The target was a TnsA endonuclease N-terminal domain-containing protein from Rhodobacterales.

Target sequence: MSYPFQQEGIRLPEPSLANRDVAAASKGHFTGHAVLGDGPGRIVQLESHHELQFCLCLAARPETGEIYEQVSFEWHDADGELHPHYFDFVVVQTDGAVIAYSVRPTYGVSDEFFEEMCRISDQARKAGFVADVRLLTEEDLDPVELFNAELLHSVREEDPEADEAARKAVRGMQGIETLEVLRDRAGCGAMGFRALIRLIRSRHLQLVSHERISPKSQVFKREQV

Starting minibinder: QKELKYYIIYEFSEDDATYYKVTLEDGTQVEIVVTEDGLEVDSSSDDEYEAEVDEDGEIRVRQ

Folding the sequences together gives this model.
Amino acid sequence: MSYPFQQEGIRLPEPSLANRDVAAASKGHFTGHAVLGDGPGRIVQLESHHELQFCLCLAARPETGEIYEQVSFEWHDADGELHPHYFDFVVVQTDGAVIAYSVRPTYGVSDEFFEEMCRISDQARKAGFVADVRLLTEEDLDPVELFNAELLHSVREEDPEADEAARKAVRGMQGIETLEVLRDRAGCGAMGFRALIRLIRSRHLQLVSHERISPKSQVFKREQV
Amino acid sequence: QKELKYYIIYEFSEDDATYYKVTLEDGTQVEIVVTEDGLEVDSSSDDEYEAEVDEDGEIRVRQ
């Protein structure tokens, strides 16, 4: 499947990155991938541990619609020379906004790198390629968000029997309840717990607090408008 | 010592190590790091876990 993006307008560019695959495992290199979306999903190629972590975090955010990795944008330097830049992620939000992300460890963010990113950001925004460009370092990883994103990723495969039991338990909710009470109401043990986490993933349940998901976590039912 | 059911979050290699991260049935996360020098296990809870990874990448977790 080719990249659906276009460099002009709001539509993201078609990829020029067909030849930029994740390197095979070797000394001094990272190799990995994630599977995004529901069901069988889509394979996302990744080039570092931080990219994997942010990929999962971005995928778990409620505003995220689609994520695309290694998205090229051509920009001009001060001399007018044309160069490619590869955003680690481009996220199409559910409201239609398009946000580019570059992931870089703090030790790699020199003044020169930052100035270059500002130039790329200015051009990408003026071209209508994205609404914003954001830089992510390891200091931007929220340990609670990461823990929850990893858990949400682990439950993505459906379990129709447990999912139905969890939905029935949630329909009977009044106000705030803990996940363990809901799990016991569903009656499927661990499969019910995982199904309730899938309901958090699908935004039918919401955590009361910014906390790691556990059986003690309090949730409330999100009503459809 | 009973084997625990787990669900894979990810597996990747970086430098000389292979990293496995799994979630257990209660939502506990366990990270396993395999190098030539051995295997290390860390978890998100105060409980201690043991793990093995065979040559084919099959994971076993015990408490």
């Amino acid at each position: 499947m080719s990249y659906p993006f276009q460099q002009e307008g709001i539509r993201l560019p078609e990829p020029s990155l067909a030849n930029r695959d994740v390197a095979a495992a070797s000394k001094g290199h990272f190799t990995g991938h994630a599977v995004l979306g529901d069901g069988p999903g889509r394979i996302v190629q990744l080039e570092s541990h931080h990219e994997l972590q942010f990929c999962l975090c971005l995928a778990a955010r409620p505003e995220t619609g689609e994520i695309y990795e290694q998205v090229s944008f051509e920009w001009h330097d001060a001399d007018g020379e044309l160069h490619p830049h590869y955003f680690d992620f481009v996220v199409v939000q559910t409201d239609g906004a398009v946000i580019a992300y570059s992931v870089r460890p703090t030790y790699g963010v020199s003044d020169e790198f930052f100035e270059e990113m500002c130039r790329i950001s200015d051009q990408a925004r003026k071209a209508g390629f994205v609404a914003d460009v954001r830089l992510l370092t390891e200091e931007d990883l929220d340990p609670v968000e990461l823990f929850n994103a990893e858990l949400l990723h682990s439950v993505r495969e459906e379990d129709p029997e447990a999912d139905e039991a969890a939905r029935k338990a949630v329909r009977g909710m009044q106000g705030i309840e803990t996940l363990e009470v809901l799990r016991d109401r569903a009656g499927c043990g661990a499969m019910g717990f995982r199904a309730l986490i899938r309901l958090i993933r699908s935004r039918h349940l919401q955590l009361v607090s910014h906390e790691r998901i556990s059986p003690k976590s309090q949730v409330f039912k999100r009503e459809q408008v | 010592q009973k084997e625990l059911k787990y669900y894979i979050i990810y597996e990747f290699s970086e430098d000389d190590a292979t990293y496995y991260k799994v979630t257990l049935e209660d939502g506990t996360q366990v990270e396993i790091v395999v190098t030539e020098d051995g295997l290390e296990v860390d978890s998100s809870s105060d409980d201690e876990y043991e793990a093995e990874v065979d040559e084919d990448g099959e994971i076993r977790v015990r408490q």

All structures and binding changes came from a model's prediction of each variant's interface, not from measurement.

The first mutant, Y7I/E14R, ranked far worse than the starting design. In the binder's first strand, Tyr7 had rested against target Met191 and Arg194, and Glu14 against target Phe30. The mutant could not be placed reliably on the target. Either the loss of the aromatic ring or the charge reversal may have been responsible.

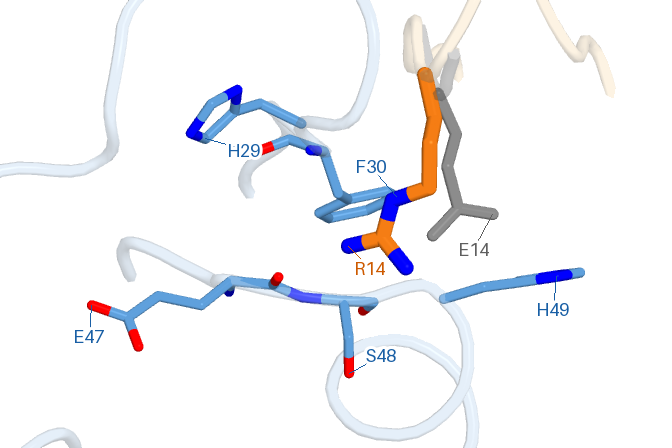
E14R overlaid on the earlier pose near target Phe30 and His49, with the old side chain gray, the new one orange and target residues blue. Dashes in these pictures mark polar contacts in a single prediction; the description keeps to bonds found in a majority of the models.

F12R/K21R was predicted to diminish binding sharply. Binder Phe12 had packed against target Phe30 and His49, while Lys21, in the second strand, had formed a salt bridge with target Glu150. No dependable pose emerged. Because K21R preserved the charge, putting arginine in an aromatic contact at position 12 seemed the likelier cause.

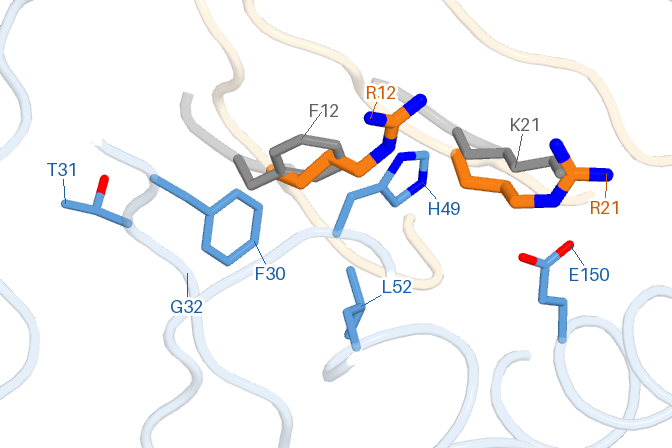
F12R/K21R overlaid on the earlier pose, with target Phe30, His49 and Glu150.

S13K/D26N/Q29R brought a large predicted loss. Binder Ser13 had shared a backbone hydrogen bond with target Thr31, and loop residue Asp26 had grazed target Phe193 and Pro215. Gln29, in the third strand, had lain against target Phe147 and hydrogen-bonded to its backbone. All three mutations made the binder more positive, but without a trustworthy pose the cause stayed unclear.

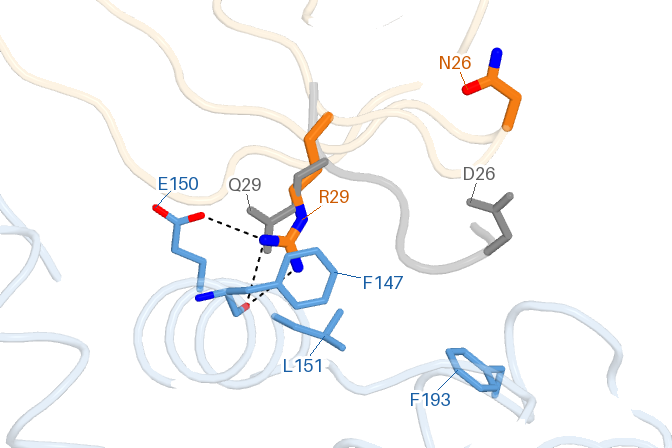
Q29R and D26N, with target Phe147, Leu151 and Phe193.

E14A/K21I ranked far worse and left the binder's placement uncertain. Alanine shortened the side chain that had met target Phe30, and isoleucine could not replace the lysine's salt bridge to target Glu150. Losing that charge pair plausibly mattered, although it was not tested alone.

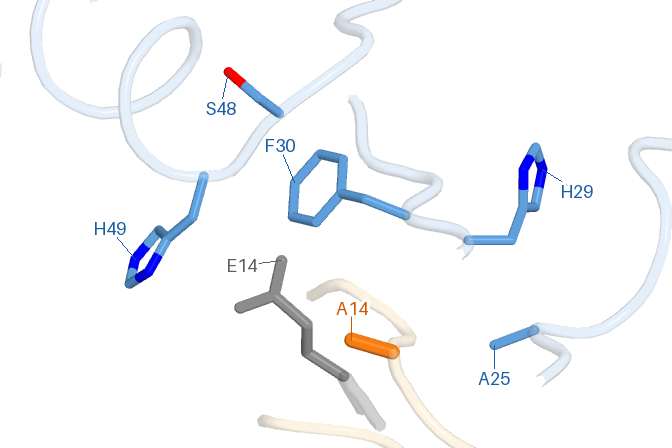
E14A, with target Phe30, Ser48 and His49.

I9V/Q29L was predicted to boost binding and became the baseline. In the first strand, Val9 kept isoleucine's contact with target Glu150. Binder Leu29 gave up glutamine's hydrogen bond but packed against target Glu150 as well as Phe147, suggesting that a nonpolar side chain suited this helical surface. Binder Tyr10 also gained packing with target Leu56 and Glu150, and a hydrogen bond to the latter. Neither mutation could be credited separately.

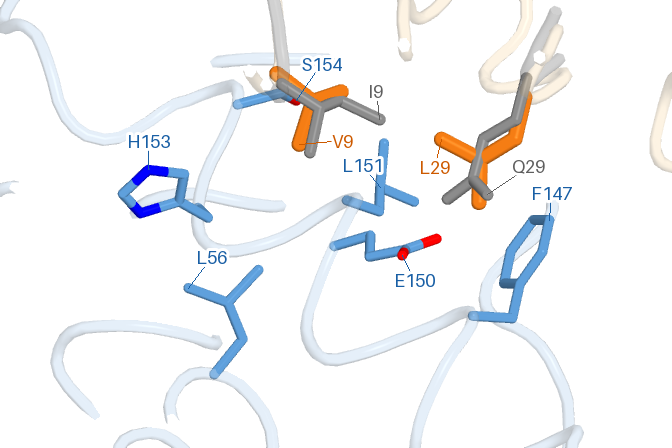
I9V/Q29L, with target Phe147, Glu150 and His153.

D26S/G27P ranked worse than this new baseline. Binder Ser26, like the aspartate, only skimmed the target. Pro27, in the third strand, pressed against target Leu151 and Phe193, which glycine had hardly reached, and binder Val9 gained target His153. The pose shifted, however, and proline's restricted backbone may have cost more than the added packing returned.

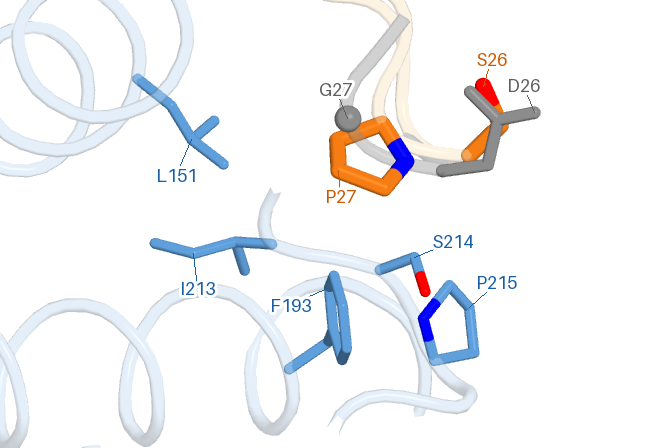
D26S/G27P near target Leu151, Phe193 and Pro215, with the old binder overlaid on the new pose.

I8L/F12W gave a predicted loss. Binder Ile8 had brushed target Ser154 and Arg156, whereas leucine found no consistent partner. Trp12 kept target Ser48, His49 and Leu52 but exchanged Phe30 for Thr31, Gly32, Leu46 and Glu47. Meanwhile, binder Ser44 lost its backbone hydrogen bond to target Arg212. The larger ring touched more of the target, yet perhaps fitted it less well.

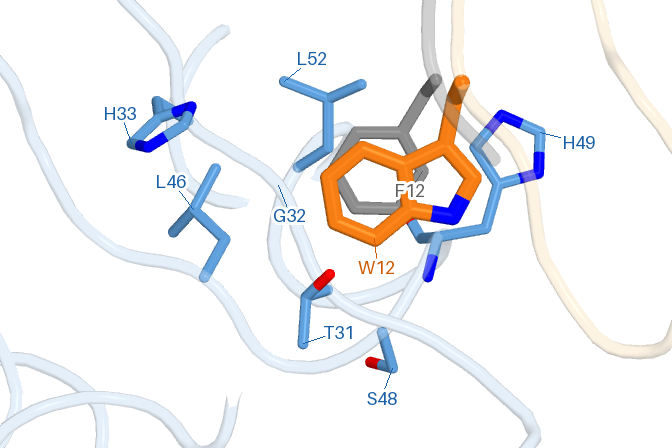
F12W, with target Gly32, Leu46, His49 and Leu52.

F12M/E14Q/D15E was predicted to diminish binding. Binder Met12 traded target Phe30 for Gly32 and Leu46. Gln14 retained a hydrogen bond to the backbone of target His49 but moved its packing from Phe30 to Ser48, and binder loop residue 15 stayed peripheral. Reduced contact with target Phe30, or the replacement of a rigid ring by a flexible chain, might have contributed.

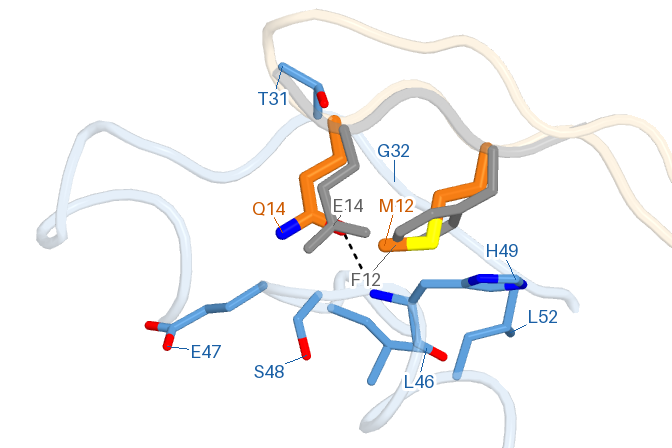
F12M and E14Q, with target Leu46, Ser48 and His49.

I8L/V9Y/E14R ranked far worse, with no credible pose. Binder Ile8 had contributed little contact, but tyrosine may have been too bulky where Val9 met target Glu150. Arginine also displaced the binder glutamate that had bonded to the backbone of target His49. E14R had now appeared in two large predicted losses, though never alone.

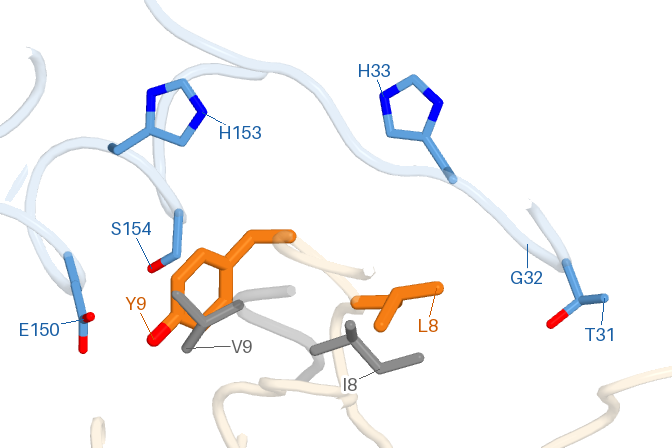
V9Y and I8L, with target Glu150, His153 and Ser154.

A large predicted loss followed Y10F/F12M. Binder Tyr10 had hydrogen-bonded to target His49 and Glu150 while packing against Leu52 and Leu56, and Phe12 had shared the His49 and Leu52 surface. The mutant's placement was unreliable. Since F12M had earlier accompanied a milder loss, suspicion fell on the missing tyrosine hydroxyl, although the other mutations differed.

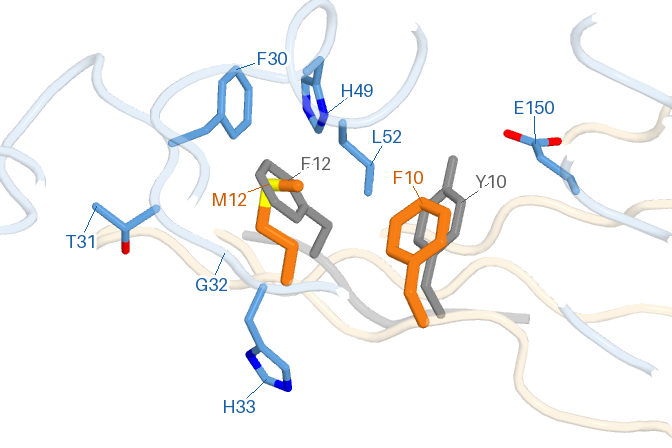
Y10F/F12M, with target Phe30, His49, Leu52 and Glu150.

E14D/L29M ranked better and was carried forward. The shorter Asp14 kept the hydrogen bond to the backbone of target His49 and leaned on Ser48 instead of Phe30. Met29 reached target Leu151 in addition to Phe147 and Glu150, and binder Val9 gained target Ser154. A closer fit at either mutated site could have explained the result.

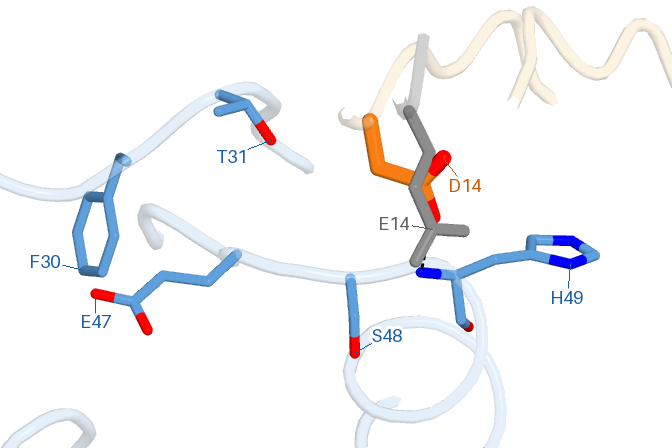
E14D, with target Phe30, Ser48 and His49.

Y19H/M29A was predicted to diminish binding. In the second strand, His19 preserved tyrosine's contact with target His49, but Ala29 reached only target Phe147, probably being too short to cover the helix. Binder Thr23 gained packing and a hydrogen bond with target Ser154. Against that, binder Tyr7 lost target Met191, Val9 lost target Ser154, and Tyr10 lost its hydrogen bond to target Glu150.

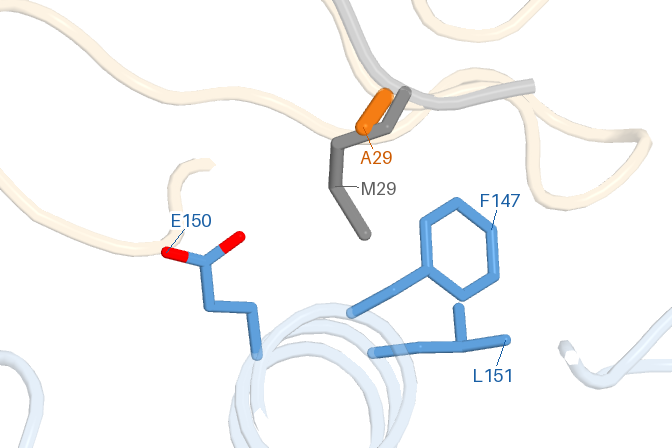
M29A, with target Phe147, Glu150 and Leu151.

E11V/D14E/T23A left predicted binding essentially unchanged, so the baseline stood. Val11, in the first strand, lightly touched target Phe30, Gly32 and His33, where glutamate had made no lasting contact. Binder Glu14 matched aspartate's contacts, while Ala23 largely withdrew from target Leu151. Binder Val9 swapped target Ser154 for His153, Tyr7 lost target Met191, and Tyr10 lost its hydrogen bond to target Glu150. These changes may have offset one another.

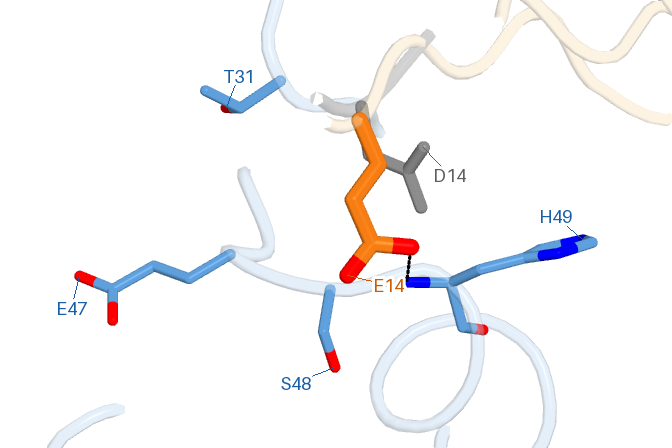
D14E, with target Ser48 and His49.

E11V/T23A/M29L produced a predicted gain and became the baseline. Binder Val11 now packed against target His29 and formed a backbone-to-backbone hydrogen bond with target Phe30, consistent with valine's preference for strands. Ala23 only grazed the target, and Leu29 kept target Phe147 and Leu151 but released Glu150. Binder Val9 gained target His153, while Asp14 lost its contacts with target Ser48 and His49. Because E11V/T23A had brought no gain alongside Glu14 and Met29, the outcome apparently depended on binder position 14, position 29 or both.

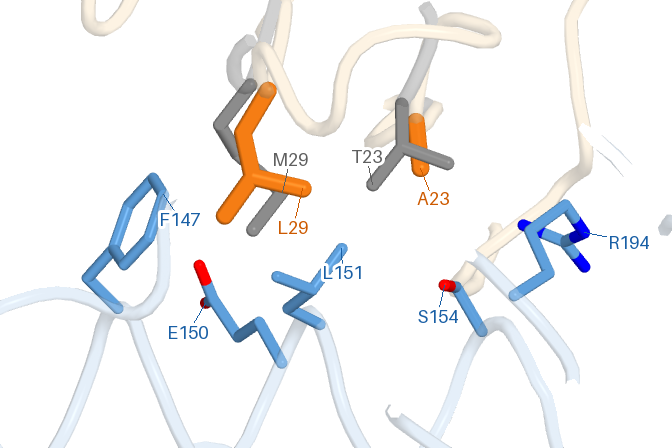
M29L and T23A, with target Phe147, Leu151 and Ser154.

Y6V/R62Y ranked about level with the baseline and was not kept. Neither binder position, 6 in a loop or 62 in the sixth strand, engaged the target consistently before or after, which probably explained the indifference. Elsewhere, binder Ile8 gained a backbone hydrogen bond to target Arg156, and Tyr10 lost its packing against target Glu150.

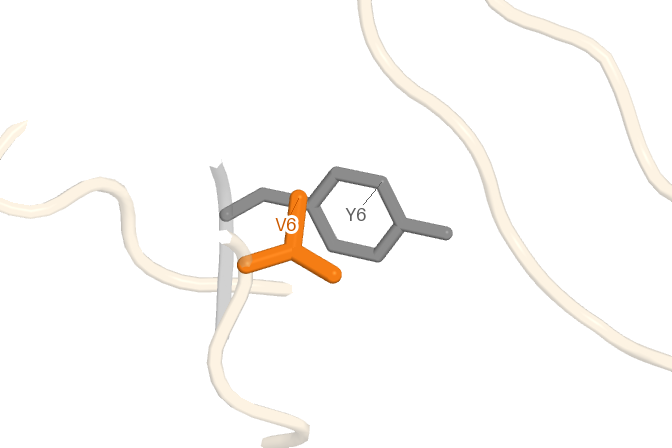
Y6V, with no target residue near enough to be drawn.

The best design overall therefore carried I9V/E11V/E14D/T23A/Q29L. It ranked far better than the start, and its interface was predicted with confidence.

Final sequence: QKELKYYIVYVFSDDDATYYKVALEDGTLVEIVVTEDGLEVDSSSDDEYEAEVDEDGEIRVRQ

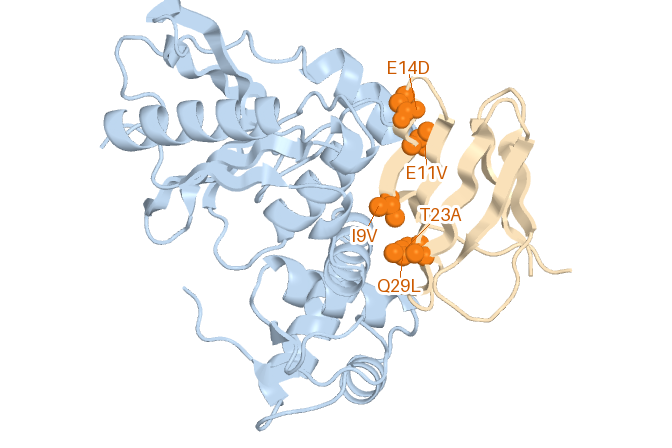
The final complex, with the target pale blue, the binder pale orange and side chains that differ from the start as orange spheres.

For this target, the predictions favored a binder whose first strand carried most of the interface. That meant tyrosine at 10, with its hydroxyl linking target His49 and Glu150, and phenylalanine at 12 against target Leu46, His49 and Leu52. Compact valines suited position 9, beside target Glu150 and His153, and position 11, whose backbone paired with target Phe30. Around this core, the favored designs kept Tyr7 on target Arg194, Tyr19 on target His49, Lys21 salt-bridged to target Glu150, and an acidic residue at 14. Position 29 did best with leucine or methionine over target Phe147 and Leu151.

Mutations always came in groups, so the cautions remained inferences. The predictions argued against arginine at binder position 12 or 14, tryptophan or methionine at 12, a bulky ring at 9, proline at 27, alanine or arginine at 29, and removal of the Tyr10 hydroxyl or the Lys21 charge.